# Nanobody design review: phosphate-dependent exonuclease

The target is a phosphate-dependent exonuclease from Pseudomonadota.

Target sequence: MRQSGRKSNQLRPISLELSPLIHAEGSCLIKIGNTHVMCSATCETTVPPFLRGQNRGWITAEYGMIPGSTSNRIKREVALGKQGGRTQEIQRLIGRVMRCVINLQKLGERQIIIDCDVINADGGTRTSAITGSYIALHLAIRLLMKKRILKVNTLISQIAAISCGIYR

Starting nanobody, numbered sequentially rather than by an antibody scheme: QVQLQESGGGLVQAGGSLRLSCAVSGISVIGLPLYWYRQAPGKQRELVAIILAANLTAYADSAKGRFTISRDNTKNTVYLQMDNLKPEDTAVYYCNALDSKGDYWGQGTQVTVSS

This is the structural model for those sequences.
């Protein structure tokens, strides 16, 4: 019997590997079909200068693709001397979506850095990065709560995450 | 009042199967991250499985291929199907739900796998 709640498609199997990175507070390798994206969330105790002293947090994101992730090798943007417009758009989007699903006031004066690295690109890299970032963020928040660094859950409900474009 | 109640634990021989259930009241399971954790004697509680919106699932390495997390939104219930059980799976199993208001845990159900 087909599982309730999944899309009518059987197009692309989805799997997640939890905590593949030992140093980041949260990480996952999301696999949707042949598209593989490594996502991590790292907590820092400093915030961007515009937030200093305001007792609330921030989330930023960085996005990239390894050179072998596509059928034709791509150069690293560092070697090209600047970040492409699509990369900037995607990482700004990831940052906005993650800030939408977390209460920045409850995060306190802390910053979470999301990193997404496309290992294999086979379509849907934006969606995979957003979903994987949310999972990595989720795991990081759970660890911070376990360590008593965060006293309360800062994550907003997954219904809100769906409204913010996670799980498209 | 939010309440999580696990059931379905028990004694089983190695290679056997168990299905754990977690009945949730006071909040809807729809759209919540839901978890199974376990704690073996003398060890720290560890994550076993996650289910997210759109039924995205993930498993600890020790559970992959043998355990399946699922939910039934109409019964407001979370399940853990455990197949090919090993003595190392012996633990108290906990259901957990997390929302913006709280981190909710059940009391746990004992699973004992004999060789």
């Amino acid at each position: 019997m087909r599982q309730s709640g999944r899309k009518s498609n059987q197009l692309r199997p989805i799997s997640l590997e939890l905590s593949p990175l030992i140093h980041a507070e949260g990480s996952c390798l999301i696999k949707i079909g042949n598209t593989h994206v490594m996502c991590s969330a790292t907590c820092e105790t400093t915030v961007p200068p515009f937030l200093r002293g305001q007792n609330r947090g921030w989330i930023t994101a960085e996005y990239g693709m390894i050179p072998g992730s596509t059928s034709n090798r791509i150069k690293r943007e560092v070697a090209l001397g600047k970040q492409g417009g699509r990369t900037q758009e995607i990482q700004r989007l990831i940052g906005r979506v993650m800030r939408c699903v977390i209460n920045l006031q409850k995060l306190g004066e802390r910053q979470i850095i999301i990193d997404c690295d496309v290992i294999n690109a086979d379509g849907g890299t934006r969606t995979s990065a957003i979903t994987g970032s949310y999972i990595a963020l989720h795991l990081a928040i759970r660890l911070l709560m376990k360590k008593r660094i965060l006293k309360v859950n800062t994550l907003i409900s997954q219904i809100a995450a769906i409204s913010c474009g996670i799980y498209r | 009042q939010v309440q999580l109640q696990e059931s379905g634990g028990g004694l089983v021989q190695a290679g056997g199967s168990l299905r754990l259930s977690c009945a949730v009241s006071g909040i809807s399971v729809i759209g919540l991250p839901l978890y199974w954790y376990r704690q073996a004697p003398g060890k720290q509680r560890e994550l076993v499985a996650i289910i997210l919106a759109a039924n995205l699932t993930a498993y600890a390495d020790s559970a992959k291929g043998r355990f399946t997390i699922s939910r039934d939104n109409t019964k407001n219930t979370v399940y853990l199907q455990m197949d090919n059980l090993k003595p190392e799976d012996t633990a108290v199993y906990y259901c957990n739900a997390l929302d913006s208001k709280g981190d909710y845990w059940g009391q746990g159900t004992q699973v004992t796998v004999s060789s």

Every structure and binding outcome here is a computed prediction, not a measurement.

1. Gly31→Trp changes a CDR1 residue that only grazes the target's Gln158. The mutation is worth a look, because it is predicted to improve binding, and this variant becomes the reference. The indole lies against target Ile159 and Ile162, while binder Leu52 picks up target Tyr134 and binder Leu56 picks up target Thr131. The likely benefit is covering a hydrophobic patch that glycine cannot reach.

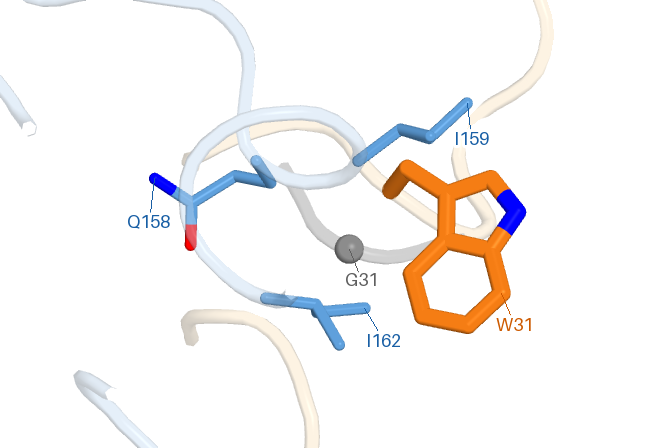
Gly31→Trp beside target Gln158, Ile159 and Ile162, with the old residue in gray, the new side chain in orange and the target in blue. Here and below, any dashes link polar atoms that lie close in one sampled model; the text follows the consensus of the predictions, so the two can differ.

2. Leu56→Trp enlarges a CDR2 side chain resting on target Leu16, Thr131, Ile135 and Tyr167. Flag on this mutation: a large predicted affinity loss. Of those partners, tryptophan keeps only Thr131 and Tyr167. Binder Ala53 loses its backbone hydrogen bond to target Gln158, binder Ile50 leaves target Leu18, and binder Asp61 nears the like-charged target Glu17. In these surroundings, the ring seems to unseat the loop.

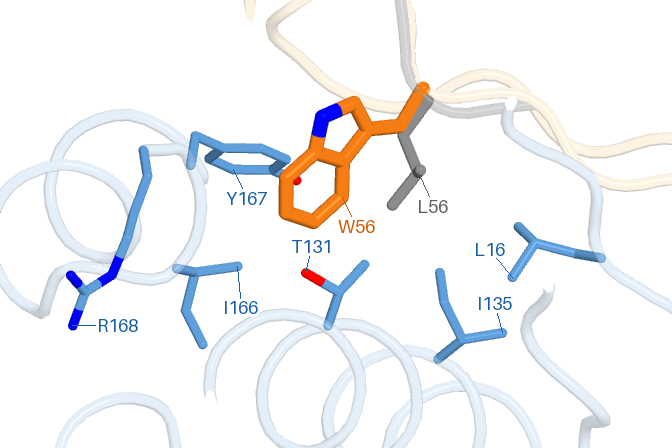
Leu56→Trp with target Leu16, Thr131, Ile135 and Tyr167.

3. Pro33→Thr, Leu52→Trp and Leu56→Trp come together. In the reference, Pro33 touches target His138 and Gln158, Leu52 touches target Tyr134, and Leu56 touches target Leu16, Thr131, Ile135 and Tyr167. The combination is expected to raise affinity, and all three mutations join the reference.

Thr33 keeps target His138 and adds a hydrogen bond to Gln158. Trp52 covers target Leu16, Ile135 and His138, and Trp56 spans target Ile14, Thr131, Tyr134, Ile135 and Tyr167, though some packing elsewhere on target Leu18 and His138 is lost. No single mutation can take the credit, but Trp56 apparently depends on one or both of its companions.

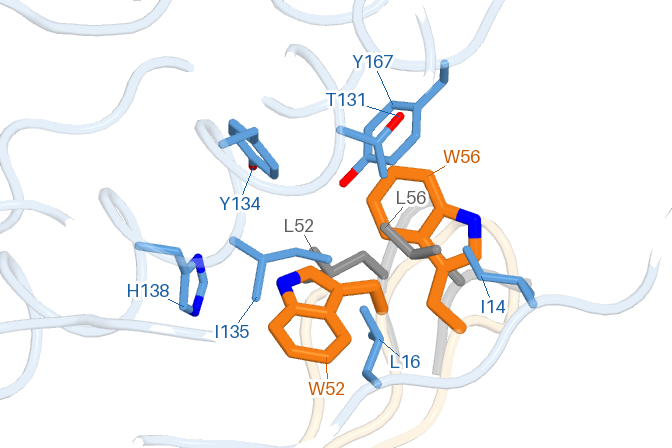
Leu52→Trp and Leu56→Trp among target Ile14, Leu16, Tyr134, Ile135, His138 and Tyr167.

4. Ser100→Gly removes a CDR3 side chain that sits against target Ile156. I'd call it neutral for predicted binding, and the reference keeps serine. Glycine only skims the target loop at Asn153, Leu155, Ile156 and Ser157, so the serine contact probably contributes little.

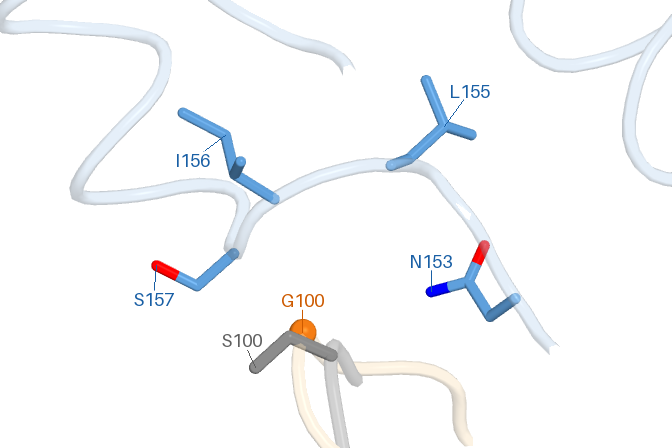
Ser100→Gly near target Asn153, Leu155, Ile156 and Ser157.

5. Thr33→Ile replaces the CDR1 residue that touches target His138 and hydrogen-bonds to Gln158. Scoring it suggests much poorer binding. The variant has no reliable modelled placement, so its contacts are unknown. Isoleucine keeps threonine's branching but is larger and lacks the hydroxyl, which may suit this polar spot badly.

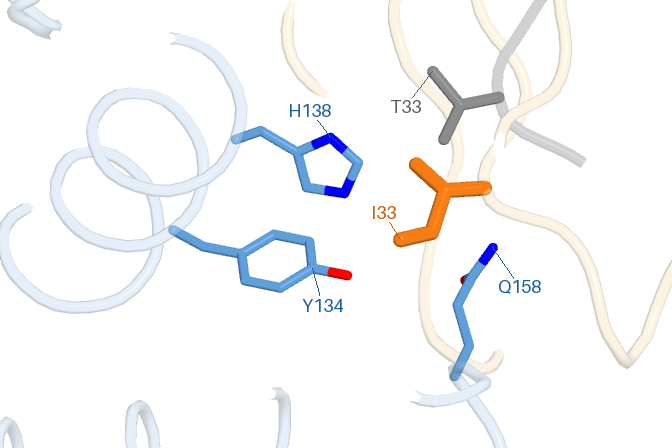
Thr33→Ile with target Tyr134, His138 and Gln158.

6. Ala54→Pro, Trp56→Val and Leu98→Gly alter CDR2 and CDR3. Ala54 touches target Tyr167, Trp56 covers the target patch that includes Ile14, Ile135 and Tyr167, and Leu98 meets target Arg142 and Asn153. The set is worth a look, because it is predicted to impair binding severely. No dependable complex emerges. Two smaller side chains and a backbone-restricting proline could each contribute, and their effects cannot be separated.

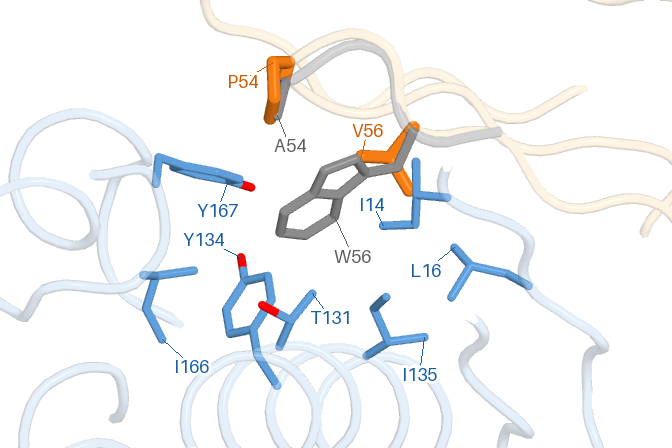
Trp56→Val and Ala54→Pro laid onto the reference pose, near target Ile14, Thr131, Tyr134, Ile135 and Tyr167.

7. Ile50→Lys puts a charge at a CDR2 position in light contact with target Leu18 and Leu139. Flag on this mutation: a steep drop in predicted affinity. The binder cannot be placed with confidence. A plausible reason is that lysine's charge would be partly buried beside two leucines, which cannot replace the water it gives up.

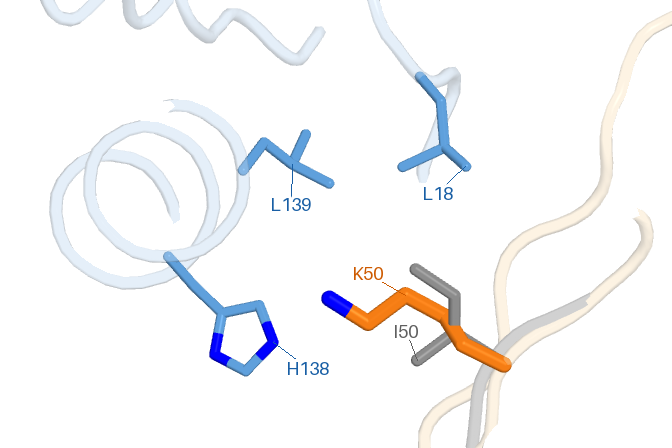
Ile50→Lys laid onto the reference pose, with target Leu18, His138 and Leu139.

8. Ala58→Ile adds bulk where CDR2 meets Leu16 and Leu18 on a target strand. This mutation is expected to lower affinity sharply. The modelled binding arrangement is again uncertain. Isoleucine matches the leucines chemically, so lack of room is the likelier problem.

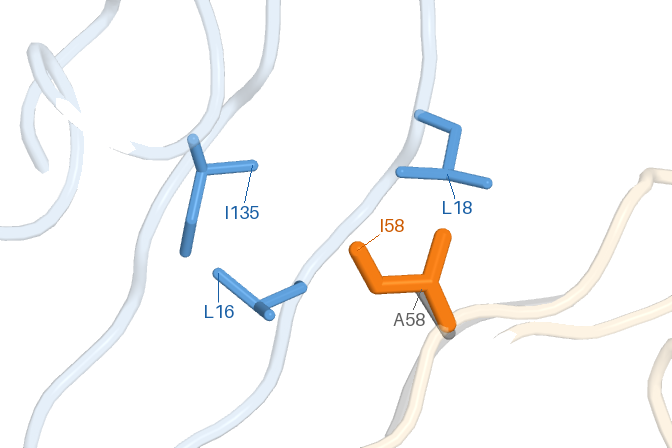
Ala58→Ile laid onto the reference pose, with target Leu16, Leu18 and Ile135.

9. Asp103→His replaces the CDR3 residue that forms a salt bridge with target Arg142. I'd call it a loser for predicted binding, by a wide margin. Histidine settles against target Met145, and binder Tyr37 gains packing with the arginine. Neither appears to make up for the charge pair, which a mostly neutral histidine cannot form.

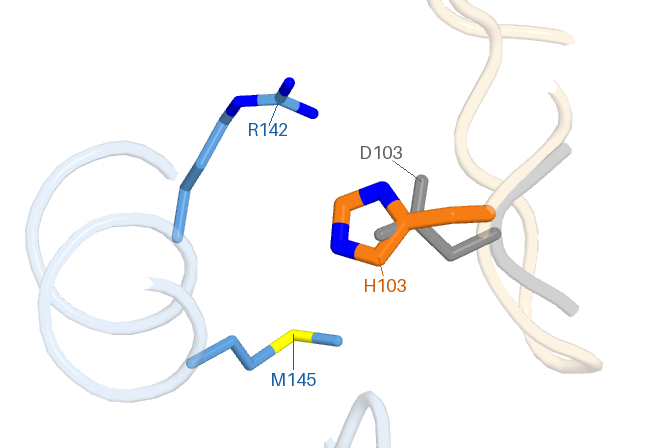
Asp103→His with target Arg142 and Met145.

10. Thr57→Gly, Ala58→Ser and Asp99→Arg are combined. In CDR2, Thr57 brushes target Leu16 and Ala58 rests on target Leu16 and Leu18; in CDR3, Asp99 makes a backbone hydrogen bond to target Asn153. Scoring the trio suggests far poorer binding.

Gly57 has no lasting contact, Ser58 keeps only target Leu18, and Arg99 preserves the backbone bond. Despite added packing by binder Ile50 and Leu98, Trp56 loses target Ile135. A looser CDR2 could be responsible, but the charge reversal cannot be ruled out.

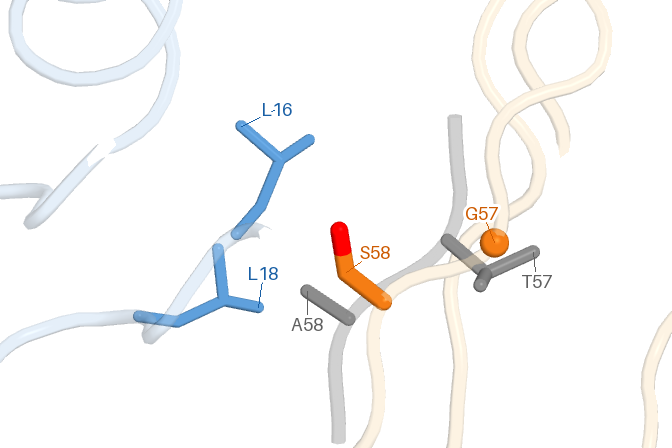
Ala58→Ser and Thr57→Gly beside target Leu16 and Leu18.

11. Tyr35→Trp, Ala53→Asn and Ser100→Tyr enlarge one residue in each CDR. Tyr35 hydrogen-bonds to target His138 and leans on Arg142, Ala53 touches target Gln158, and Ser100 touches target Ile156. The variant merits a look, because modelled binding is greatly impaired.

The binder shifts, bringing Trp35 onto target Leu18, His138 and Leu139, Asn53 onto target Ile162, and Tyr100 into a hydrogen bond with target Lys106. Binder Trp52 loses target His138, and binder Trp56 loses target Thr131 and Ile135. The new contacts seem to displace more valuable ones.

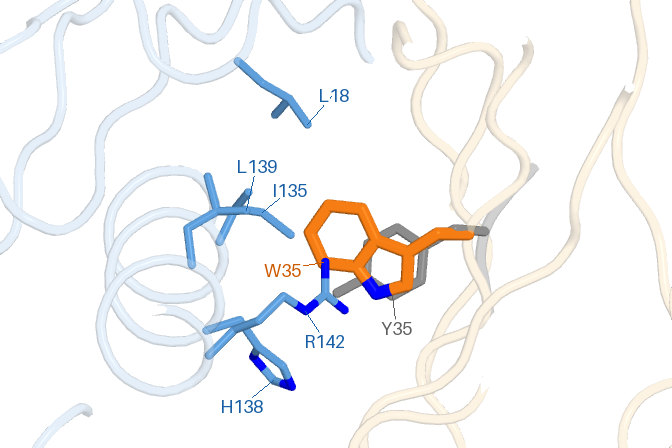
Tyr35→Trp with target Leu18, His138, Leu139 and Arg142, the old binder laid onto the new pose.

12. Asn96→Pro replaces a CDR3 residue hydrogen-bonded to target Arg142. Flag on this mutation: a large computed affinity loss. Proline makes no stable target contact, and the binder's framework Tyr37 also loses its hydrogen bond to the arginine. Binder Trp52 and Trp56 leave target His138 and Ile135, respectively. Disrupting the polar network around the arginine is a likely cause, perhaps along with backbone strain.

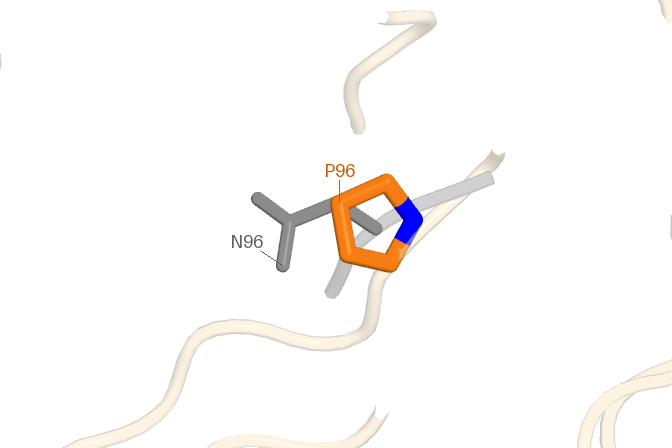
Asn96→Pro, with the old binder laid onto the new pose and no target residue close enough to draw.

13. Ala54→Asn puts a polar amide where CDR2 touches target Tyr167. This mutation is expected to lower affinity substantially. The binder repositions, leaving Asn54 just grazing target Leu11, and its Trp52 and Trp56 again lose target His138 and Ile135. The spot beside the target's tyrosine may fit only a small, nonpolar group.

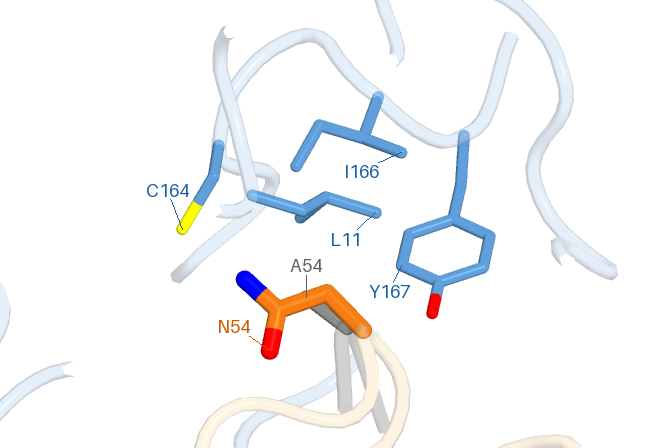
Ala54→Asn with target Leu11, Cys164, Ile166 and Tyr167, the old binder laid onto the new pose.

14. Ala58→Gly removes the CDR2 methyl group that rests on target Leu16 and Leu18. I'd call it a winner for predicted binding, and it joins the reference. Glycine hardly reaches target Leu18, but binder Ile50 now packs against that leucine. Removing the methyl may let the surfaces sit closer, consistent with the predicted loss for isoleucine here.

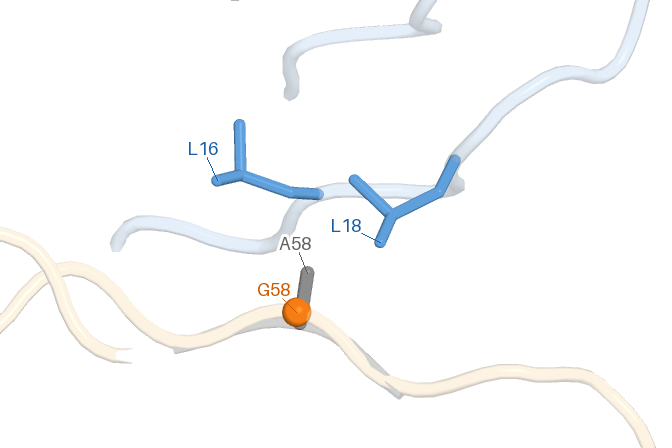
Ala58→Gly beside target Leu16 and Leu18.

15. Trp31→Leu, Leu32→Ser and Tyr59→Met alter CDR1 and CDR2. Trp31 covers target Gln158, Ile159 and Ile162, while Leu32 and Tyr59 lightly touch target Gln158 and Leu18, respectively. Scoring this variant suggests much weaker binding.

Leu31 retains only target Ile159, Ser32 stays marginal, and Met59 forms a backbone-to-backbone hydrogen bond with target Leu16. Among other changes, binder Trp52 loses target His138 and binder Asp61 approaches target Glu17. Reduced coverage at position 31 would fit the first variant's result, though it is not isolated here.

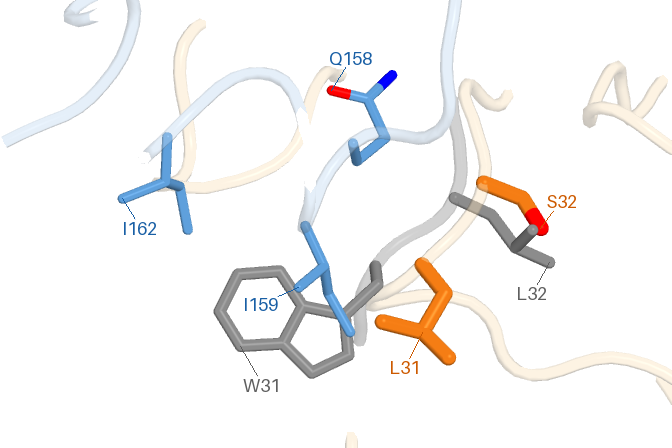
Trp31→Leu and Leu32→Ser with target Gln158, Ile159 and Ile162.

16. Trp56→Leu restores the starting CDR2 residue where tryptophan spans target Ile14, Thr131, Tyr134, Ile135 and Tyr167. The reversal is worth a look, because it is predicted to impair binding. Leucine reaches target Ile14, Leu16 and Ile135 but neither tyrosine, and binder Trp31, Ile50 and Ala54 also lose packing. With Thr33, Trp52 and Gly58 in the binder, the broad ring appears to fit better than leucine, the opposite of variant 2.

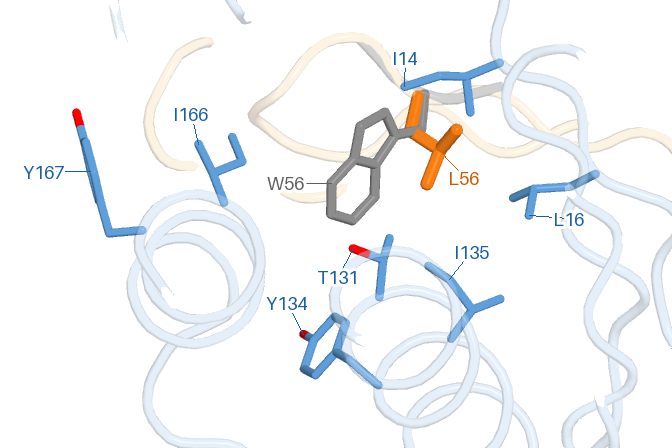
Trp56→Leu among target Ile14, Leu16, Thr131, Tyr134, Ile135 and Tyr167.

17. Gly58→Thr adds a branched side chain where CDR2 only skims target Leu18. Flag on this mutation: a large predicted affinity loss. Threonine packs against that leucine, but binder Ile50 comes off it and binder Trp56 loses target Ile135. Extra contacts from binder Trp52 and Leu98 do not compensate. As with isoleucine, bulk here probably keeps neighboring residues from seating well.

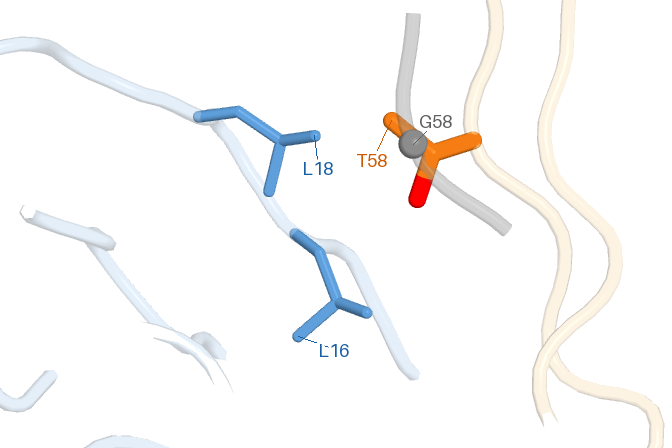
Gly58→Thr beside target Leu16 and Leu18.

The best design overall is variant 14, carrying Gly31→Trp, Pro33→Thr, Leu52→Trp, Leu56→Trp and Ala58→Gly. It is predicted to bind far better than the starting nanobody, and its interface is modelled with confidence.

Final sequence: QVQLQESGGGLVQAGGSLRLSCAVSGISVIWLTLYWYRQAPGKQRELVAIIWAANWTGYADSAKGRFTISRDNTKNTVYLQMDNLKPEDTAVYYCNALDSKGDYWGQGTQVTVSS

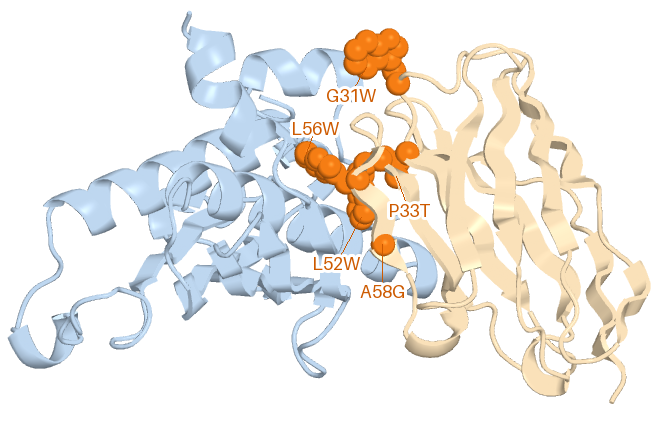
The final complex, with the target in pale blue, the binder in pale orange and side chains that differ from the start as orange spheres.

The predictions favor broad aromatic coverage of two target patches. Binder Trp31 covers target Ile159 and Ile162, while binder Trp52 and Trp56 share the surface formed by target Ile14, Leu16, Tyr167 and the helix from Thr131 to His138. Trp56 is best kept together with the binder's Thr33 and Trp52, since it fares poorly without them.

They also favor specific polar partners: threonine at binder position 33 for target Gln158, tyrosine at 35 for target His138, and the binder's Tyr37, Asn96 and negatively charged Asp103 around target Arg142. The case for Tyr35 is less direct, because it changes only alongside other mutations.

Elsewhere on the binder, the predictions prefer glycine at 58, alanine at 54 and hydrophobic isoleucine at 50, while 100 accepts serine or glycine. They argue against bulk at 58, a larger polar group at 54, a positive charge at 50, shrinking the tryptophans at 31 and 56, and giving up the polar bonds to target Arg142 or Gln158.